# Fitting a minibinder to the strands and loops of a DCC-like netrin receptor

The surface we are looking at is a face of beta strands, bordered by loops, on a DCC-like netrin receptor from amniotes. It mixes small hydrophobic patches with serines, threonines and scattered charges. A 64-residue minibinder covered it with its second and third helices.

The target sequence: MNLKREMNRSKYNSYMQVPGPVENLRAVSTSPTSILITWEPPAYANGPVQGYRLYCTEVATGKEQNIEVDGLSYKLEGLKKFTEYTLRFLAYNRYGPGVSSEDLTVRTLSDVPSVMPQNVSLEVVNSK

The starting binder: SEEVRREIVRKIEELIEEVKKRPESQRKREIISALEQIREIVEEVKGEKRFYFALQIAEEAAAN

Predicted starting complex, target first:
């Protein structure tokens, strides 16, 4: 009984000591392969925020990656064009990871048709 | 800080006007929308480093 209560109290204190969710999370696709992400620190962080973790999920495949970032702005690169991604964000302090943000879904920009020199080589390369 | 913010917003507005001069396309509309959202971000965030970072991203977006 006492050991279980002591463990629960320690667990409860750790929960109360982690950061709340980040504030004002914004995301803007800035190219077919990139997203600009901005946020503000949690309203309550219970000490210095040591960093943030971004979870990025490609909606169609469910493939997820996570990235540790510093600061309050980040350019996420290497994404697929015209593809929906779901973003989640949390802050860390010395006691551990904080409360995750709500999901934010963003679609990367479309690829533009090439306006580079007319690709006459398509006819040359593919002629049979 | 507020003087720098206003200058960065003005530069993004100039980028929007330059992109509007391009032939109409889906890409043009997407770039303008992105630039408008970046402008809104600059109006909300704090810190000159964030203003300059946002401008760099806006310039990259406009180059697409």
């Amino acid at each position: 009984m006492n050991l279980k209560r002591e463990m629960n109290r320690s667990k409860y204190n750790s929960y109360m000591q982690v950061p709340g969710p980040v504030e004002n999370l914004r995301a803007v696709s800035t190219s077919p392969t990139s997203i600009l992400i901005t946020w503000e620190p949690p309203a309550y962080a219970n000490g210095p925020v040591q960093g943030y973790r971004l979870y990025c999920t490609e909606v169609a495949t469910g493939k997820e990656q996570n990235i540790e970032v510093d600061g309050l702005s980040y350019k996420l690169e290497g994404l697929k064009k015209f593809t929906e991604y779901t973003l989640r964000f949390l802050a860390y302090n010395r006691y551990g990871p904080g409360v995750s943000s709500e999901d934010l879904t963003v679609r990367t920009l479309s690829d533009v048709p090439s306006v580079m020199p007319q690709n006459v080589s398509l006819e040359v390369v593919n002629s049979k | 800080s507020e003087e720098v913010r206003r200058e960065i917003v003005r530069k993004i507005e100039e980028l929007i006007e330059e992109v509007k001069k391009r032939p109409e396309s889906q890409r043009k509309r997407e770039i303008i929308s992105a630039l408008e959202q970046i402008r809104e971000i600059v109006e909300e965030v704090k810190g000159e480093k964030r203003f300059y970072f946002a401008l760099q991203i806006a310039e990259e977006a406009a180059a697409n």

All structures and binding outcomes here were model predictions, and experiments might show something different. Each candidate was built from the best design so far, the baseline, and compared with it.

## Helix 2 and the target's Ser110 loop

We began with E30Y/A34M, and the predicted verdict on binding was strongly unfavorable. The binder's Glu30 had rested against the target's Leu109 and Ser110, hydrogen bonding to the serine's side chain and backbone. Binder Ala34 had just grazed target Val28 and Ser29. With two bulkier residues in their place, no reliable pose emerged, and we could not assign the damage to either alone.

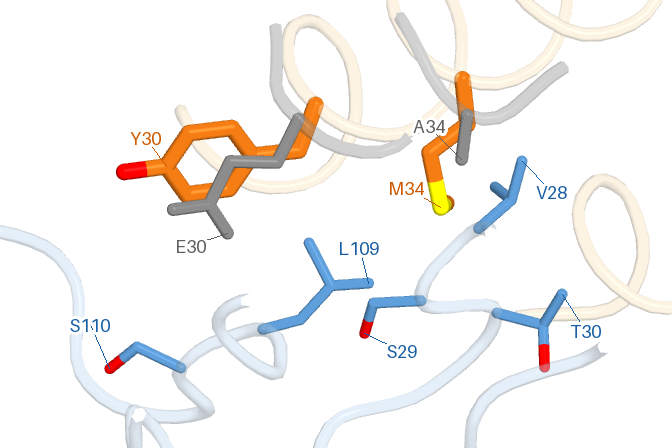
E30Y/A34M near target Val28, Ser29, Leu109 and Ser110, with old side chains in gray, new ones in orange and target residues in blue, as in the other close-ups. The close-ups each come from a single predicted structure, whose polar contacts are dashed; the text goes by what most predictions agree on, which may be fewer bonds.

Checked in silico, Q26R looked like a wash. The binder's Gln26 had made a hydrogen bond to target Ser110, whereas the arginine only brushed that residue and Phe82. The bond was apparently dispensable, and Gln26 stayed.

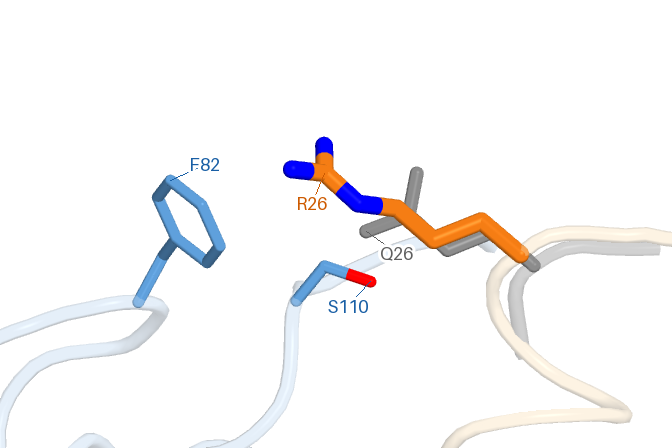
Q26R beside target Phe82 and Ser110.

Here was the story with E30H: it was predicted to bind far worse. The glutamate's contacts with target Leu109 and Ser110 gave way to a complex that could not be placed with confidence. This replacement came alone, suggesting that the site suited a flexible acid much better than a mostly neutral ring.

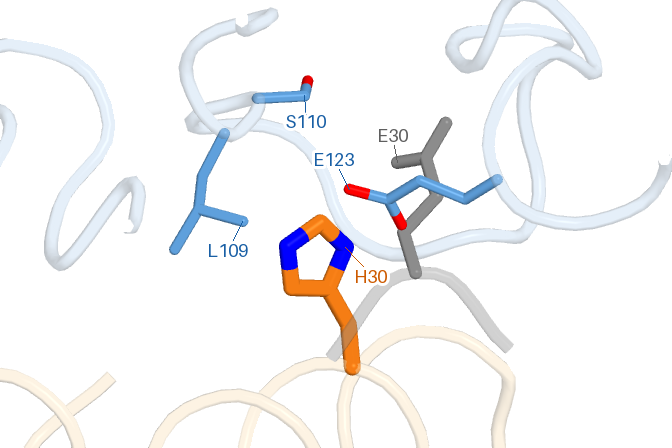
E30H with target Leu109, Ser110 and Glu123.

## The binder's scaffold and the edges of the site

The I8V/I32V candidate outperformed the baseline in predicted binding. Neither position, in helices 1 and 2 respectively, touched the target steadily before or after, so the contacts did not explain the gain. Trimming a carbon from each side chain may have adjusted the binder's own packing. Both valines were carried forward.

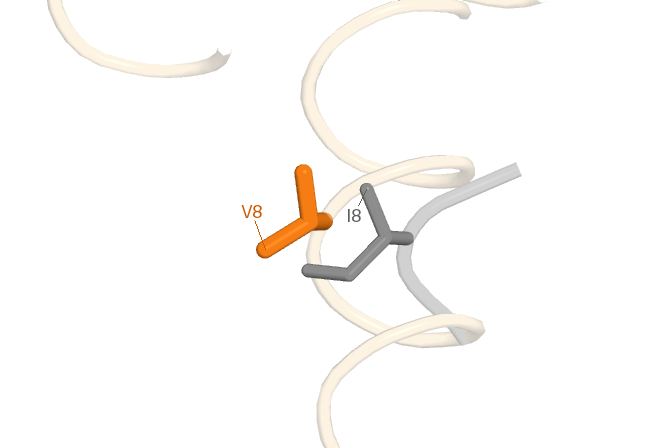
I8V, with no target residue close enough to be drawn.

I38R was expected to leave the binder much less able to bind. Its Ile38, on helix 2, had lightly touched target Val28, Thr30 and Leu36, and the arginine version found no dependable pose. A long, charged side chain was probably hard to accommodate over that largely nonpolar patch.

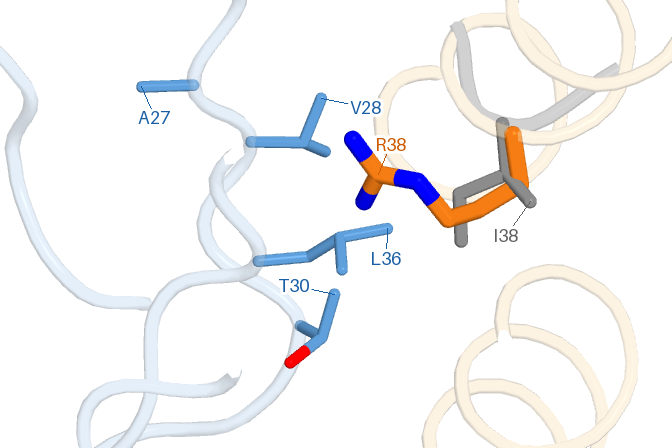
I38R laid onto the earlier pose, with target Ala27, Val28, Thr30 and Leu36.

N64Q, by the prediction, would bind more strongly than the baseline. At the binder's C-terminus, Asn64 had hydrogen bonded to the backbone of target Thr30. Glutamine kept that bond and also lay against Ser31, plausibly thanks to its extra methylene. The gain came even though binder Arg27 lost contact with target Pro113, and binder Ala61 with target Thr30. Gln64 joined the baseline.

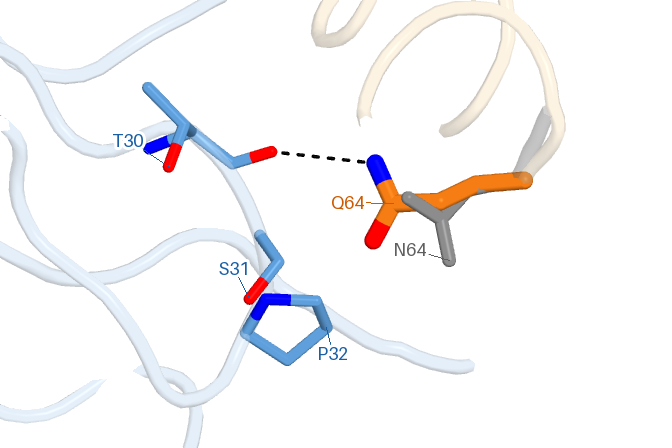
N64Q, with the old binder laid onto the new pose, beside target Thr30, Ser31 and Pro32.

Q26R came up again on this updated baseline, and the computed verdict was neutral. Once more, the glutamine's hydrogen bond to target Ser110 became a glancing contact with Ser110 and Phe82. The arginine was not adopted.

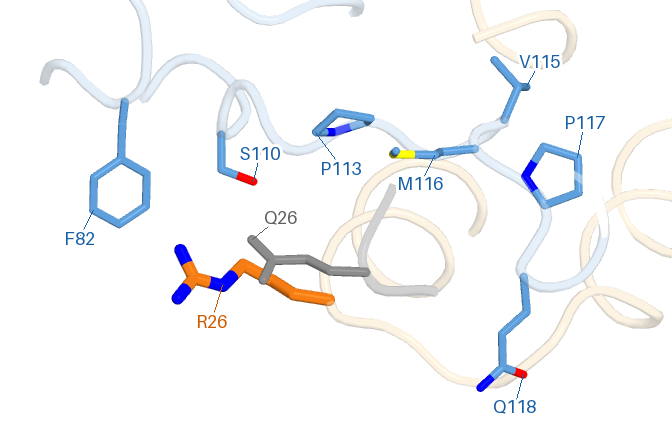
Q26R with target Phe82, Ser110 and the nearby Pro113 and Val115 through Gln118.

E30D/E44D looked like an even trade when modelled. Binder Asp30 still touched target Leu109 but fell short of the glutamate's hydrogen bonds to Ser110. Binder Asp44 kept the salt bridge to target Arg26 and packed against it. The pose shifted, and the binder's Glu40 lost its own bridge to that arginine. Shorter acids thus seemed tolerable, at least together, even without the Ser110 bonds. The baseline kept its glutamates.

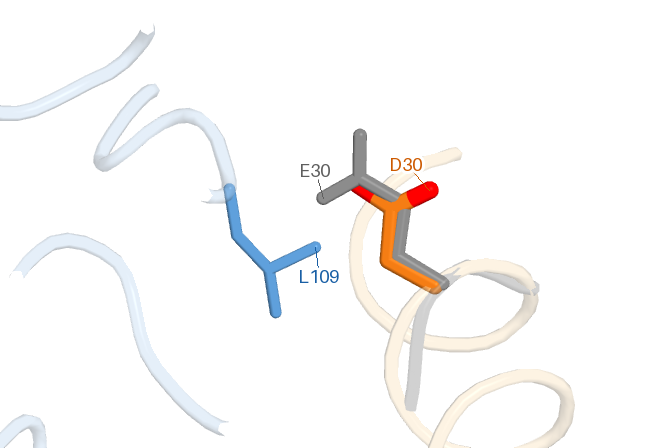
E30D, with the old binder laid onto the new pose, next to target Leu109.

With E30L, the news was a large drop in predicted binding. Leucine might seem a natural neighbor for target Leu109, yet no trustworthy pose replaced the one the glutamate had supported. Alongside the histidine, tyrosine and aspartate candidates, this suggested that binder position 30 needed an acidic group more than any particular hydrogen bond.

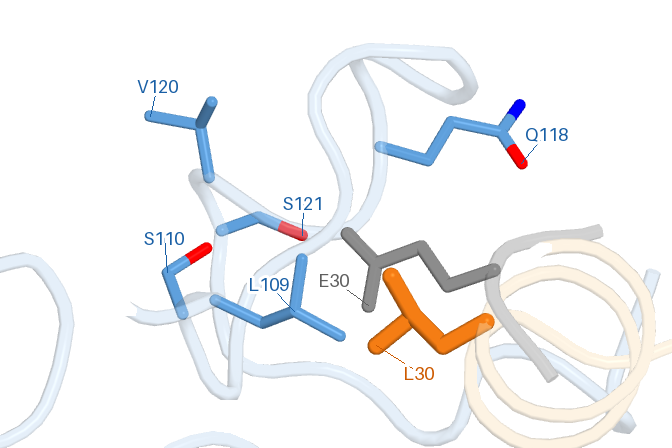
E30L with target Leu109, Ser110, Gln118, Val120 and Ser121.

## The strand face and its flanks

The F53Y candidate underperformed the baseline in the binding prediction. On helix 3, Phe53 had packed against target Leu36, Ser73 and Tyr74, and tyrosine retained only Ser73. Binder Ala61 regained target Thr30, but binder Arg50 lost its hydrogen bond to Ser73, and Gln64 its bond to the Thr30 backbone. The added hydroxyl may have unseated the ring and nudged the helix.

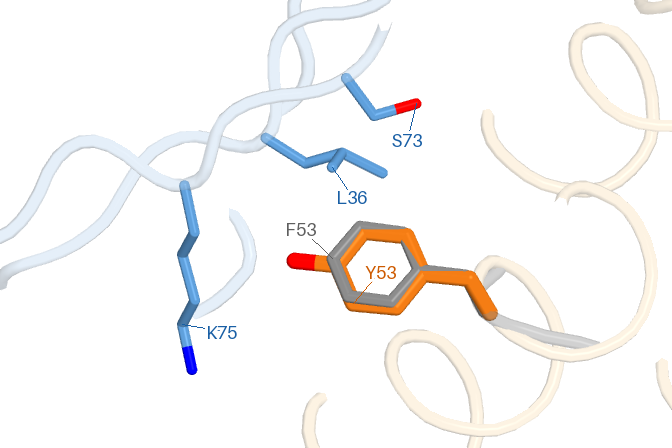
F53Y, with the old binder laid onto the new pose, among target Leu36, Ser73 and Lys75.

S33Y was likewise expected to leave the binder less able to bind. Neither serine nor tyrosine at this helix 2 position made a lasting contact with the target, so the interface offered no clear explanation.

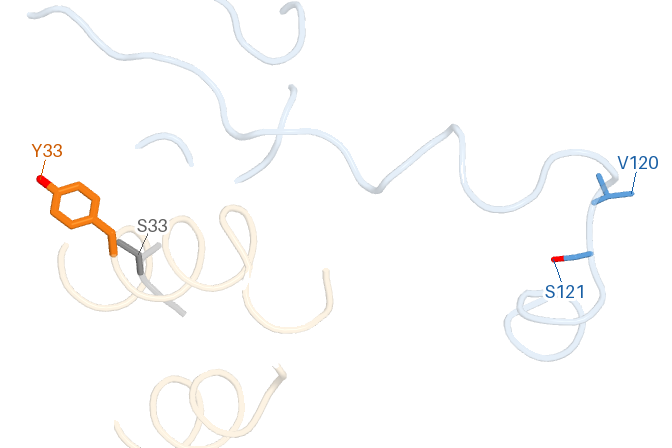
S33Y with target Val120 and Ser121.

R50N/F53I was forecast to bind far more weakly than the baseline. The binder's Arg50 had formed a salt bridge with target Glu40, packed on Leu72, and hydrogen bonded to Ser73 and the backbones of Trp39 and Leu72. Binder Phe53 had covered the neighboring strands. Shortening both left no convincing pose, though the pair could not tell us which mattered more.

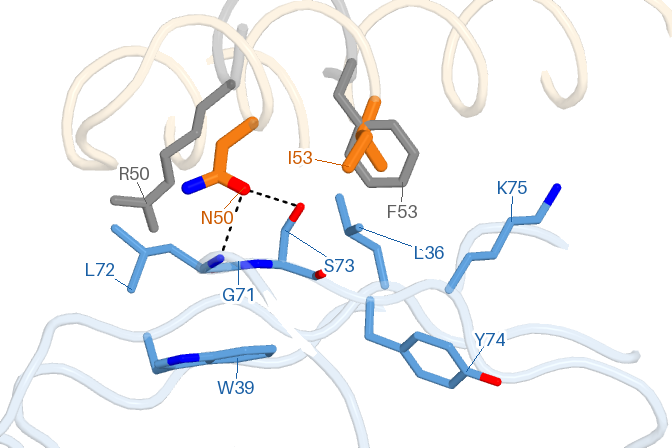
R50N/F53I among target Leu36, Trp39 and Gly71 through Lys75.

For I41R, the modelled verdict was strongly unfavorable. The binder's Ile41 had sat against target Thr38, and with arginine the binder had no well-defined placement. The replacement probably cost a snug nonpolar contact while bringing positive charge close to the target's Arg26.

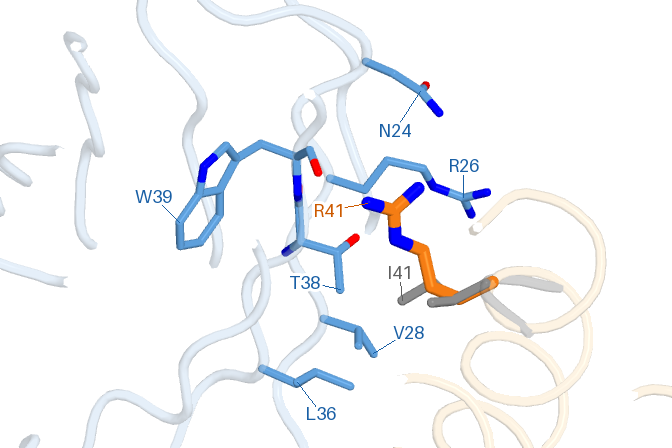
I41R laid onto the earlier pose, with target Asn24, Arg26, Val28, Leu36, Thr38 and Trp39.

R27L/S33N looked like a downgrade in silico. The binder's Arg27 had hydrogen bonded to the backbone of target Ser110, whereas leucine packed on Leu109 and Pro113. Binder position 33 still made no steady contact. Farther away, binder Ala61 picked up target Thr30, and Gln64 touched Pro32 but lost its bond to the Thr30 backbone. Perhaps the new packing did not repay the lost hydrogen bonds, although Asn33 could also have contributed.

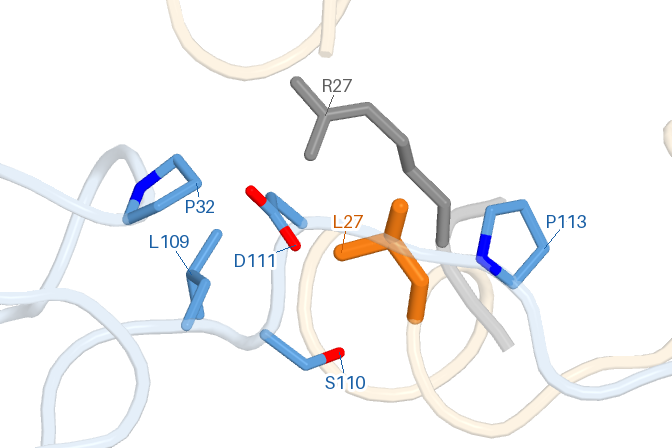
R27L with target Pro32, Leu109, Ser110, Asp111 and Pro113.

## Around the target's Thr38 and Glu40

The story with R50T was that it was predicted to bind about as well as the baseline. Threonine gave up the arginine's whole network and simply rested on target Thr38. Meanwhile, the binder's Lys46 came to pack against target Glu40 and form a salt bridge with it, which may have compensated. Arg50 stayed in the baseline, but it appeared replaceable.

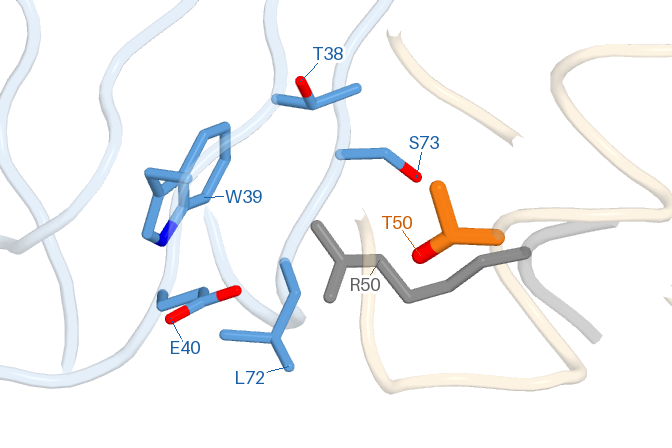
R50T with target Thr38, Trp39, Glu40, Leu72 and Ser73.

The A34Q/R50E candidate fell far below the baseline in predicted binding. It enlarged the binder's alanine beside target Val28 and Ser29 and reversed the charge facing target Glu40. No credible pose resulted. Crowding at one site or repulsion at the other could have been responsible.

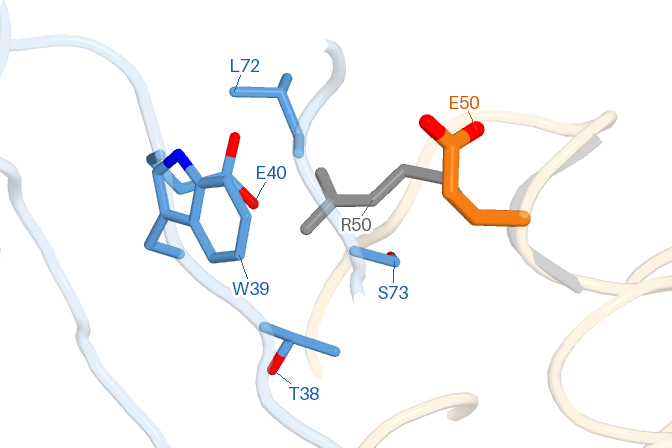
R50E laid onto the earlier pose, with target Thr38, Trp39, Glu40, Leu72 and Ser73.

R50D was expected to leave the binder far less able to bind. Of the arginine's contacts, aspartate retained only a hydrogen bond to target Ser73. Since threonine had shed those contacts without an apparent penalty, the likelier culprit was a negative charge near the target's Glu40.

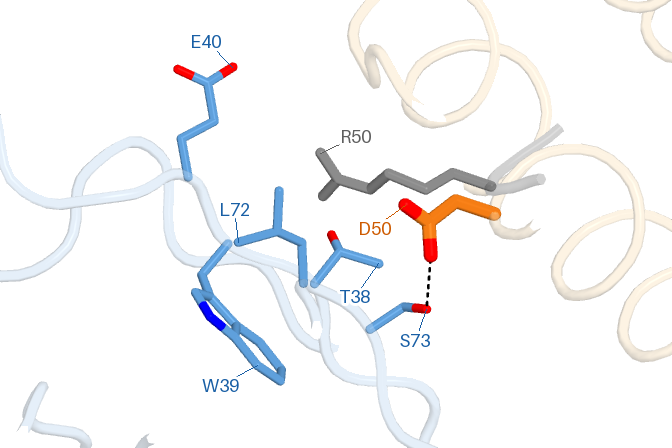
R50D with target Thr38, Trp39, Glu40, Leu72 and Ser73.

V45I was predicted to bind more strongly than the baseline. In the loop between binder helices 2 and 3, valine and isoleucine both only skimmed target Thr38 and Glu40, so the contacts did not account for the improvement. The extra carbon may have steadied the loop. Ile45 was kept.

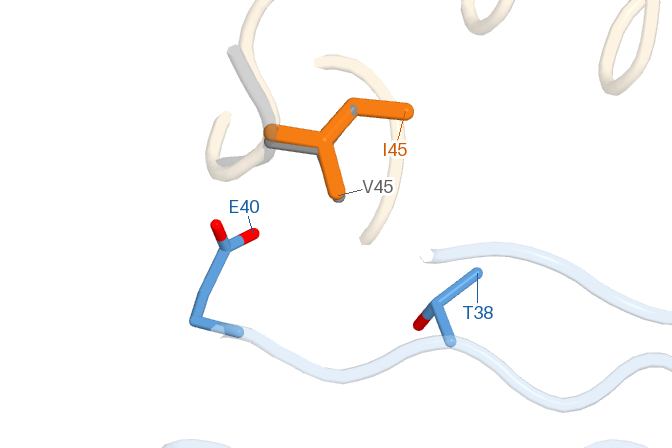
V45I beside target Thr38 and Glu40.

## What this target wants from a binder

The best design carried I8V/I32V/V45I/N64Q. It had a confidently modelled interface and was predicted to bind far better than the starting binder.

Its sequence: SEEVRREVVRKIEELIEEVKKRPESQRKREIVSALEQIREIVEEIKGEKRFYFALQIAEEAAAQ

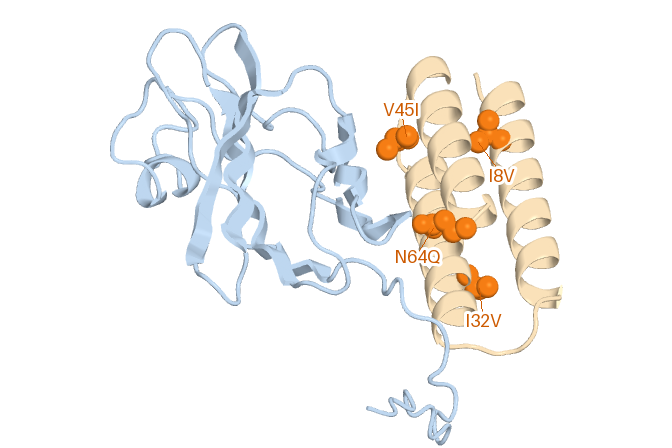
The whole final complex, with the target in pale blue, the binder in pale orange and the side chains that differ from the start as orange spheres.

Across the strands, the predictions favored nonpolar binder side chains: Ile41 against target Arg26 and Thr38, Phe53 against Leu36 and Ser73, and Ile57 against Thr30, Leu36 and Lys75. Binder Gln37 also rested on target Val28. Like Ile57, it was never varied, so its preferences remained untested.

Around that center, they favored polar and charged partners. Binder position 30 did best with an acid at the target's Leu109 and Ser110 loop. The binder's Glu40 and Glu44 paired with target Arg26, and its Glu60 with target Lys75. Binder Arg50 met target Glu40, although threonine served about as well when binder Lys46 took over the salt bridge. At the C-terminus, glutamine was preferred for reaching target Thr30 and Ser31.

The predictions argued against histidine or leucine at binder position 30, arginine at 38 or 41, negative charge at 50, and tyrosine at 33 or 53. Enlarging Ala34 remained suspect, though it was never tried alone. What they rewarded was conservative: keeping the main contacts intact while adding or removing a single carbon per side chain at the rim and within the binder's scaffold.